# Reading an antibody interface on Campylobacter HypA, edit by edit

A phenylalanine on a helix of the target gives this site an aromatic landmark among acidic, polar and aliphatic neighbours. The target is the hydrogenase maturation factor HypA from Campylobacter jejuni, and the binder is an antibody Fv. All structures and binding effects here are computed, and none has been tested experimentally.

Target sequence: MHELSIVESLIELCEENALNNKAYNVQEIYVKIGRLSGIEVDLFKRCFETFKENSNICKNAKLFIELAPLEILCLKCDQTSILEENVFKCPKCQSIEYKIIQGEDLHLMRLVMK

Starting Fv: VH: QVQLQESGPGLVKPSETLSLTCTVSGFPVSVFNHHWVRQAPGKGLEWLGVINDKEETSYNTPFTSRLTISVDTSKNQFSLKLSSVTAADTAVYYCARNSVSSFAHWGQGTLVTVSS VL: EIVLTQSPDFQSVTPKEKVTITCRASQSVEFFLHWYQQKPDQSPKLLIKHASISASGIPSRFSGSGSGTDFTLTINSLEAEDAATYYCQQSKSKPLTFGQGTKLEIK

The predicted pose of the binder on its target:
């Protein structure tokens, strides 16, 4: 299951960060989830609550989720734009030639730990 | 990073107590759940038990009357004592810790031979 | 107690071939099934966690699949260094249990 593997990797990443900073209790986890990530947010939350119980470092952590907009750099007009749902062209010049600069993946943004 | 290292006598007489120590370096021993696993020569892996961050233990069924796992936070160690040993207890003994639910970190293992 | 049964017990394999090892649990372990590689005189090394997730640093030729009671470890193009014994392990319930092992040798 896609969400399960992502949650497991997130908890391990949080554990690594905590240990590298000589912290042994993660209190808060802030993630940004891209619109194109394919992540079902409610399932992701449920998986996190289940998996965190197996982590002494993360079992008390509270998860905070921000949804990231889909942001592109148009390769024709060199402008950045935020795309609306179900829009796959530059809204300024209608080109389909663009790079995605935000909104594809999940990112760990911040940890609060002690 | 985290290092687990077993130590203890390599030879134990039948009917005596096998005593091993796992030294944890890099982090306080209380941060993770700590396990003992053994492997008789030429055989498979056998889970013995675990101690958690609250010093609560759980042992595999055949060992509940003979096995004690404990922690010494002052030395950053956890330990195994297996009483009334026989030749069947001859094995390589590993300490291990789990992160989420798998064993990503193992000690090198130490061979303990039970022999007169 | 959950019994894990691996198949085959032993396999002699030519390099670059695909190898499949199975693990069957006596009752559902959901996705709490892990795979380890053990070479002679070494500690076990985690390969696959939670049925299908590669551990850090594991070559992409190793993959896992399955859930519930039936699990598979696949080596897509065997290398000489993959000669080892492979174990599955469940963490769904205590006591934690391992499969009996599958020994791979190079032909």
């Amino acid at each position: 299951m896609h969400e399960l593997s992502i949650v497991e990797s997130l908890i391990e990443l949080c554990e690594e960060n905590a240990l590298n900073n000589k912290a042994y209790n993660v209190q808060e986890i802030y993630v940004k989830i891209g619109r194109l990530s394919g992540i079902e947010v409610d399932l992701f939350k449920r998986c996190f609550e289940t998996f965190k119980e197996n982590s002494n470092i993360c079992k008390n952590a509270k998860l905070f989720i921000e949804l990231a907009p889909l942001e592109i750099l148009c390769l024709k007009c060199d402008q950045t734009s935020i795309l609306e749902e179900n829009v796959f062209k530059c809204p300024k010049c209608q080109s389909i030639e663009y790079k995605i600069i935000q909104g594809e993946d999940l990112h760990l943004m911040r940890l609060v730990m002690k | 990073q985290v290092q687990l290292q077993e130590s203890g006598p390599g030879l134990v007489k039948p009917s005596e107590t096998l005593s091993l120590t796992c030294t944890v370096s890099g982090f306080p021993v209380s941060v993770f759940n700590h396990h003992w696993v053994r492997q008789a020569p030429g055989k498979g892996l056998e889970w013995l038990g675990v101690i958690n961050d609250k010093e609560e233990t759980s042992y595999n069924t055949p060992f509940t009357s003979r096995l004690t796992i404990s922690v010494d936070t002052s030395k950053n160690q956890f330990s195994l004592k297996l009483s009334s040993v026989t030749a069947a207890d001859t094995a390589v003994y590993y300490c291990a810790r789990n992160s989420v639910s798998s064993f990503a970190h193992w000690g090198q293992g130490t061979l303990v031979t039970v022999s007169s | 107690e959950i019994v894990l049964t691996q198949s085959p017990d032993f396999q002699s394999v030519t390099p670059k071939e695909k190898v499949t090892i199975t693990c069957r649990a006596s009752q559902s372990v959901e996705f709490f099934l892990h795979w380890y590689q053990q070479k002679p005189d070494q500690s076990p090394k985690l390969l696959i966690k939670h049925a299908s997730i590669s551990a850090s640093g594991i070559p992409s030729r190793f993959s896992g699949s399955g859930s519930g009671t039936d699990f598979t470890l696949t080596i897509n193009s065997l290398e000489a260094e993959d000669a080892a014994t492979y174990y599955c392990q469940q963490s769904k319930s205590k006591p934690l249990t391992f499969g009996q092992g599958t020994k791979l040798e190079i032909k």

Numbering runs sequentially along each chain and follows no antibody scheme. That phenylalanine is target F51, and in the starting model it meets heavy-chain V100 and light-chain F31 and H50. Heavy-chain CDR-H1 covers target L19, Y24, N56 and I57, while light-chain K49 forms salt bridges with target E8 and E12. Each mutant is made from and compared with the reference, meaning the best design so far.

## 1. Heavy-chain P28V and S99T

This pair is expected to weaken the complex severely. In the reference, P28 in CDR-H1 rests against target Y24, and S99 in CDR-H3 hydrogen-bonds to target E15. The mutant cannot be placed reliably on the target, so there are no new contacts to read. Losing proline may loosen CDR-H1, and threonine's extra methyl may crowd CDR-H3, but the two effects cannot be separated.

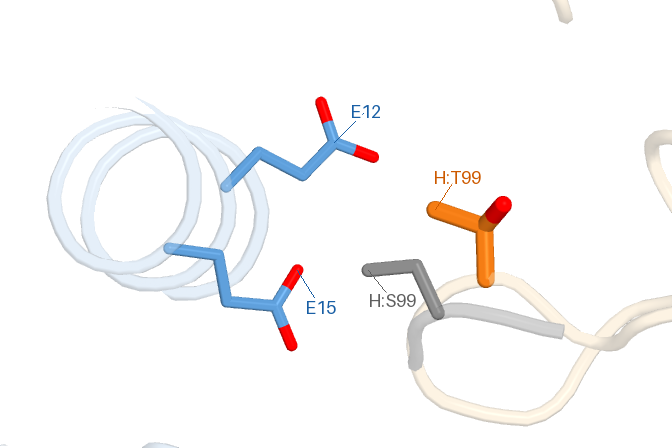
Heavy-chain S99T beside target E12 and E15, with the old side chain gray, the new one orange and target residues blue. Only one of the repeated predictions is pictured each time, with dashes for its possible hydrogen bonds; the discussion ignores those that don't recur across predictions.

## 2. Heavy-chain S101A

With S101A, the modelled interaction is essentially undisturbed. Serine and alanine at this CDR-H3 position both just graze target N54, which suggests that the hydroxyl contributes little. Neighbouring heavy-chain V100 picks up contact with target E8 to no clear benefit, and the edit is not kept.

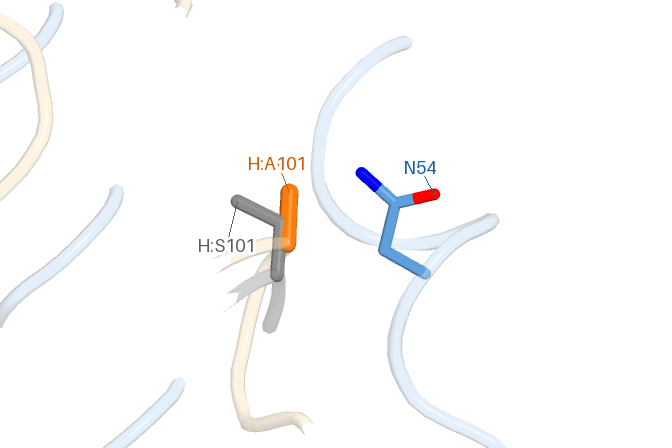
Heavy-chain S101A next to target N54.

## 3. Heavy-chain V31G and S99Q

The predicted outcome is a large loss of affinity. V31 in CDR-H1 normally nestles against target Y24 and I57 while its backbone hydrogen-bonds to target N56, and S99 bonds to target E15. No dependable binding geometry emerges for the mutant. Glycine removes a hydrophobic side chain and frees the backbone, a plausible cause, though this pair isolates neither edit.

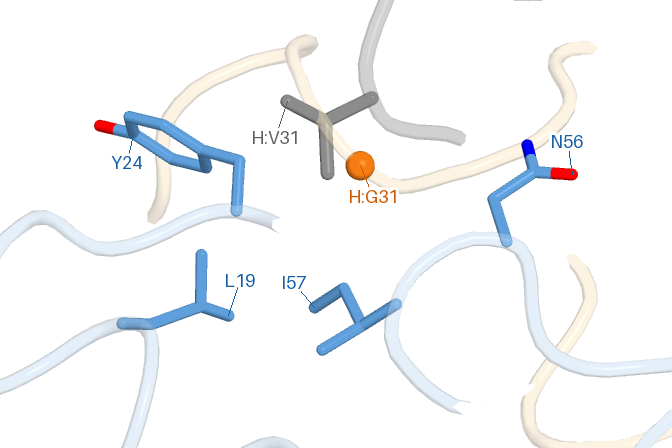
Heavy-chain V31G with target L19, Y24, N56 and I57.

## 4. Heavy-chain T57K and light-chain S52F

This mutant roughly keeps its predicted affinity. Position 57 in CDR-H2 makes no lasting target contact with either side chain. In CDR-L2, the new phenylalanine reaches target M1 and S5, which serine did not.

Elsewhere, heavy-chain S99 gains a hydrogen bond to target E12 and heavy-chain V100 meets target E8. However, light-chain F31 leaves target F51, and heavy-chain K54 approaches the like charge of target K59. The gains and losses may cancel, and the reference stays.

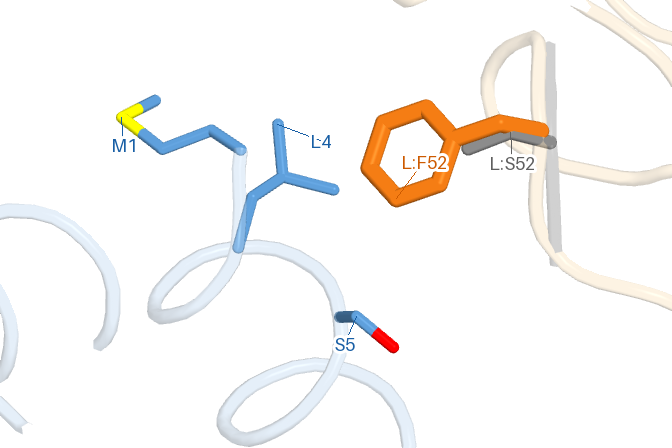
Light-chain S52F with target M1, L4 and S5.

## 5. Heavy-chain D53Q

For complex formation, the computed consequence is a loss. D53 in CDR-H2 lies against target N56 and forms a salt bridge with target K59. Glutamine keeps the N56 contact and hydrogen-bonds to the backbone of target N54, but it has no charge to offer the lysine.

The Fv also shifts. CDR-H1 makes new backbone hydrogen bonds, while heavy-chain V31 and N33 lose theirs to target N56. The charge pair probably helps hold this region in register.

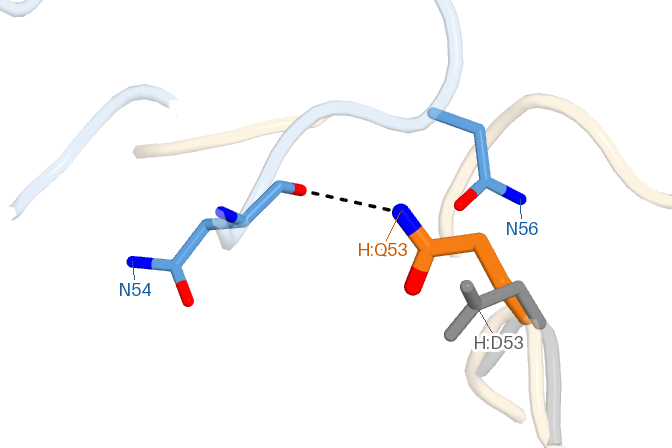
Heavy-chain D53Q with target N54 and N56, the old binder overlaid on the new pose.

## 6. Heavy-chain F27I

F27I is expected to leave the complex about as stable as before. Either side chain at this CDR-H1 position only brushes target L19, so the ring appears to add little directly. Other contacts reshuffle, with heavy-chain V100 trading target F51 for N54, but nothing is gained overall and phenylalanine stays.

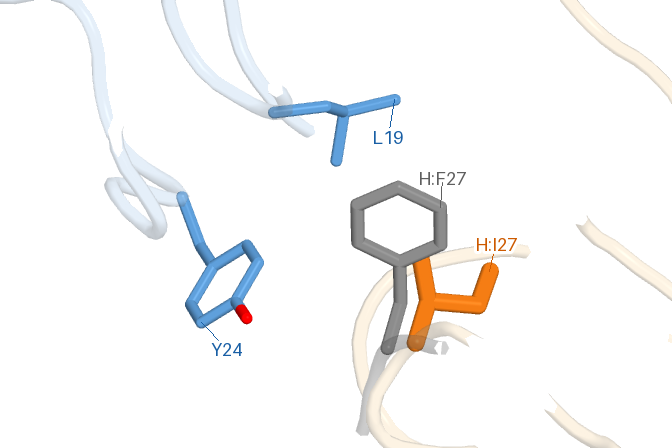
Heavy-chain F27I near target L19 and Y24.

## 7. Heavy-chain F32I

F32I slightly undermines the predicted interaction. The CDR-H1 phenylalanine sits against target L19 and I57, whereas isoleucine only skims target E15 and N56. The Fv moves, losing the hydrogen bond from heavy-chain N33 to target N56 and gaining, among other contacts, a salt bridge from heavy-chain R97 to target E16. Such replacements may soften the cost of leaving the hydrophobic patch.

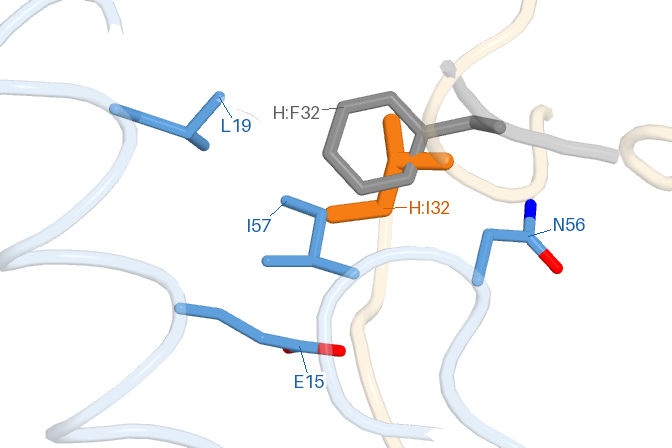
Heavy-chain F32I with target E15, L19, N56 and I57.

## 8. Heavy-chain F32S

Here the prediction is a steep drop in affinity. The reference ring covers target L19 and I57, and with serine the model finds no trustworthy placement for the Fv. Taken with F32I, this suggests that the position needs hydrophobic bulk: an aliphatic side chain is a partial substitute, and a small polar one falls far short.

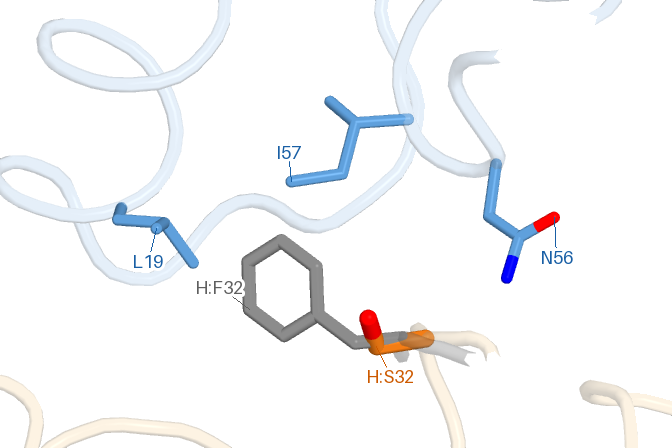
Heavy-chain F32S with target L19, N56 and I57.

## 9. Heavy-chain T57K and light-chain I53L

This mutant loses predicted affinity. I53 in CDR-L2 presses on target S5, while leucine makes only glancing contact with target S5, E8 and S9. Heavy-chain K57 again has no stable partner.

As in mutant 4, light-chain F31 leaves target F51 and heavy-chain K54 nears target K59, so these changes may come from the shared T57K. Looser CDR-L2 packing could tip the balance, but neither edit is tested alone.

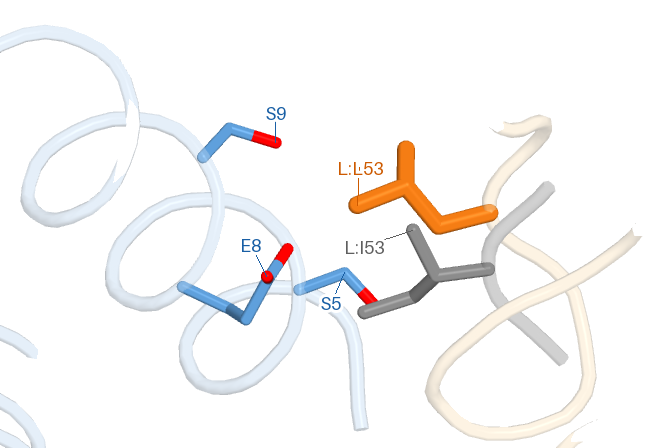
Light-chain I53L with target S5, E8 and S9.

## 10. Heavy-chain V100T and light-chain I53Q

Together these edits are expected to weaken the complex. Threonine gives up valine's contact with target F51, lies against target I11 and E12, and hydrogen-bonds to target E8 and E12. Glutamine exchanges isoleucine's packing against target S5 for a hydrogen bond to target S9.

The Fv repositions, and light-chain F31 loses both target L4 and F51. The new hydrogen bonds apparently do not repay the lost packing, perhaps because polar groups must shed water to form them.

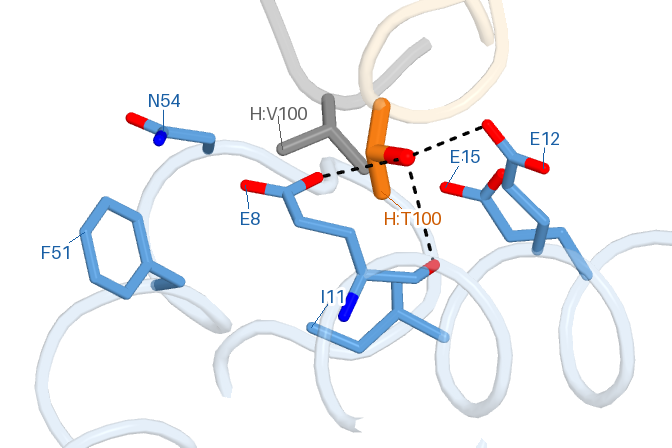
Heavy-chain V100T among target E8, I11, E12, E15, F51 and N54.

## 11. Light-chain I53F

The computed interaction is about as strong with I53F as without it. Phenylalanine rests on target S5, as isoleucine does. Light-chain F32 takes over target L4 from light-chain F31, which also loses target F51, and light-chain K49 loses its salt bridge to target E8. New heavy-chain contacts with target E8 and N56 may compensate. The ring seems tolerated but is not carried forward.

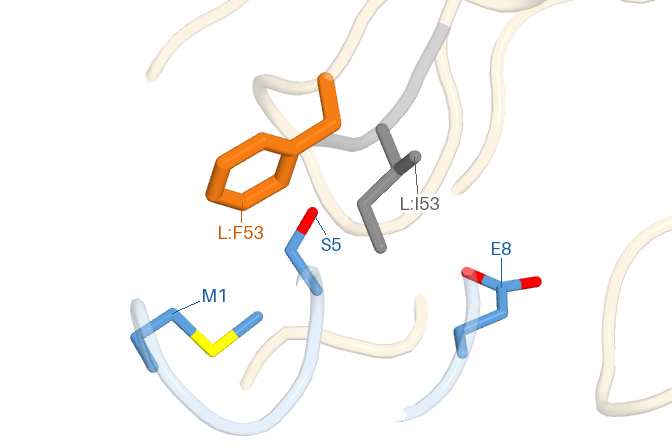
Light-chain I53F with target M1, S5 and E8.

## 12. Heavy-chain V29I

The predicted result is a major loss of affinity. V29 in CDR-H1 has no persistent contact with the target, and the mutant yields no reliable complex, so contacts do not explain this. One possibility is that valine supports the loop from within, where an extra methylene could displace the neighbours that do meet the target.

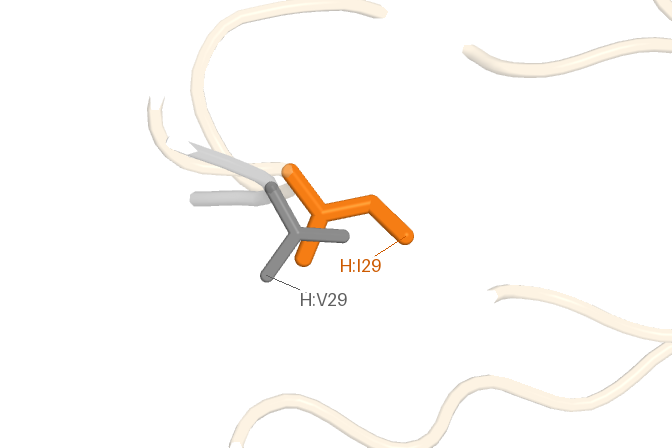
Heavy-chain V29I, with no target residue close enough to be drawn.

## 13. Heavy-chain N98Q

The N98Q mutant gains predicted affinity and becomes the reference. Both amides at this CDR-H3 position make only marginal contact with target N54, and heavy-chain V100 and light-chain F31 actually lose their packing against target F51. The contacts do not account for the gain. The longer side chain might suit the loop's conformation, but that is conjecture.

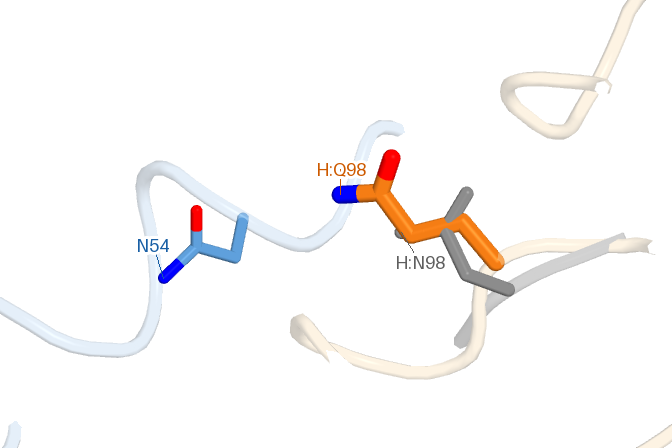
Heavy-chain N98Q next to target N54.

## 14. Heavy-chain V100I

Added to N98Q, V100I brings a computed gain in complex formation and is carried forward. In the current reference, valine sits loosely among target E8, I11, E12, F51 and N54. Isoleucine reaches far enough to pack against E8 and I11.

The added carbon probably fills spare room while keeping the position nonpolar. That fits the loss seen with threonine in mutant 10, although a second edit was present there. Even a glutamate offers methylene groups for a hydrophobic neighbour to lean on.

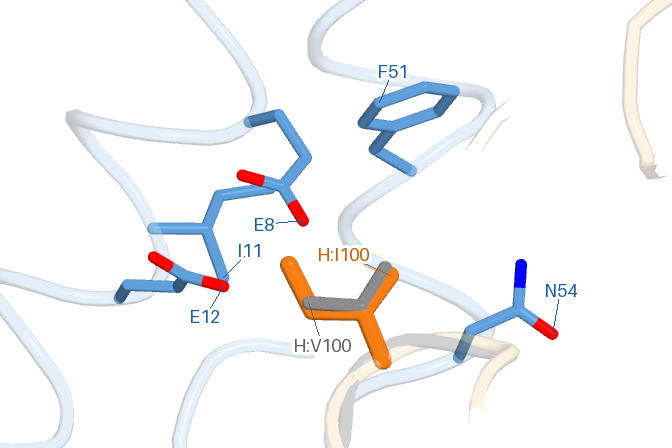
Heavy-chain V100I among target E8, I11, E12, F51 and N54.

## 15. Heavy-chain S99Q and light-chain F32W

This pair is expected to strengthen the complex, and both edits join the reference. By this stage heavy-chain S99 has no consistent target contact, whereas glutamine extends along target E12 and hydrogen-bonds to target E15. In CDR-L1, F32 only grazes target T50, F51 and N54, while the larger tryptophan settles against T50 and F51. Heavy-chain I100 gains contact with target F51 too.

Both edits appear to close gaps, so neither gets sole credit. S99Q was also in mutant 3, which suggests that V31G or the different background caused that loss.

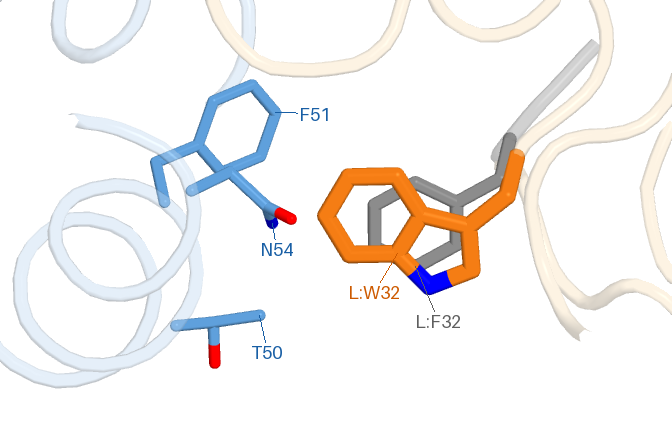
Light-chain F32W with target T50, F51 and N54.

## 16. Heavy-chain N33W and S101T

These edits undermine the modelled interaction, and neither is kept. N33 in CDR-H1 hydrogen-bonds to target N56, while tryptophan finds no steady partner. Threonine at 101 sits more firmly against target N54 than serine does, but light-chain W32 loses target F51. The missing hydrogen bond and the disturbed aromatic packing are both plausible causes.

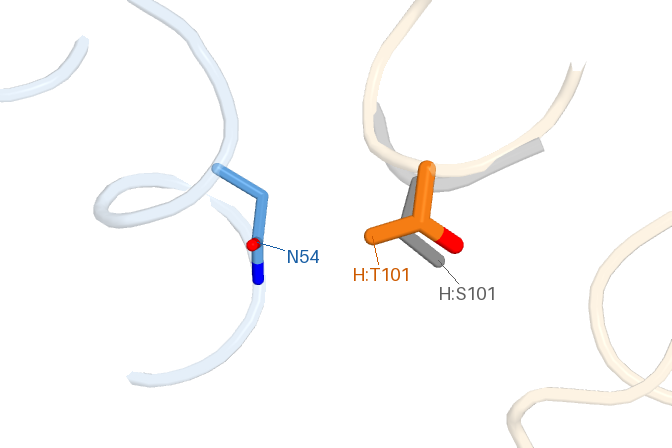
Heavy-chain S101T next to target N54.

## The resulting design and what the target favors

The best design carries heavy-chain N98Q, S99Q and V100I with light-chain F32W. It is predicted to bind far better than the start, and its interface is modelled with confidence.

Final Fv: VH: QVQLQESGPGLVKPSETLSLTCTVSGFPVSVFNHHWVRQAPGKGLEWLGVINDKEETSYNTPFTSRLTISVDTSKNQFSLKLSSVTAADTAVYYCARQQISSFAHWGQGTLVTVSS VL: EIVLTQSPDFQSVTPKEKVTITCRASQSVEFWLHWYQQKPDQSPKLLIKHASISASGIPSRFSGSGSGTDFTLTINSLEAEDAATYYCQQSKSKPLTFGQGTKLEIK

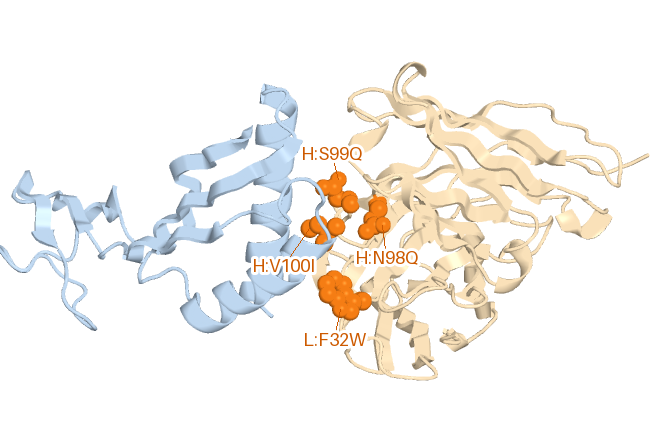
The whole final complex, with the target pale blue, the binder pale orange and the side chains that differ from the start as orange spheres.

Around target F51 and I11, the predictions favor generous nonpolar packing: isoleucine at heavy-chain 100 and the rings of light-chain F31, W32 and H50. Light-chain 53 suits isoleucine or phenylalanine against target S5. The acidic helix is met by light-chain K49, which pairs with target E8 and E12, and by a long amide at heavy-chain 99, which reaches target E15. Glutamine is also favored at heavy-chain 98, for reasons the contacts leave open.

On the patch formed by target L19, Y24 and I57, the models favor keeping heavy-chain P28, V31 and an aromatic F32. Beside it, heavy-chain N33 supplies a hydrogen bond to target N56, and heavy-chain D53 supplies a negative charge for target K59.

The clearest things to avoid are shrinking heavy-chain F32, neutralizing heavy-chain D53 and enlarging heavy-chain V29. Paired edits also argue against glycine at heavy-chain 31, tryptophan at heavy-chain 33, and trading hydrophobic contact for hydrogen bonds at heavy-chain 100 and light-chain 53.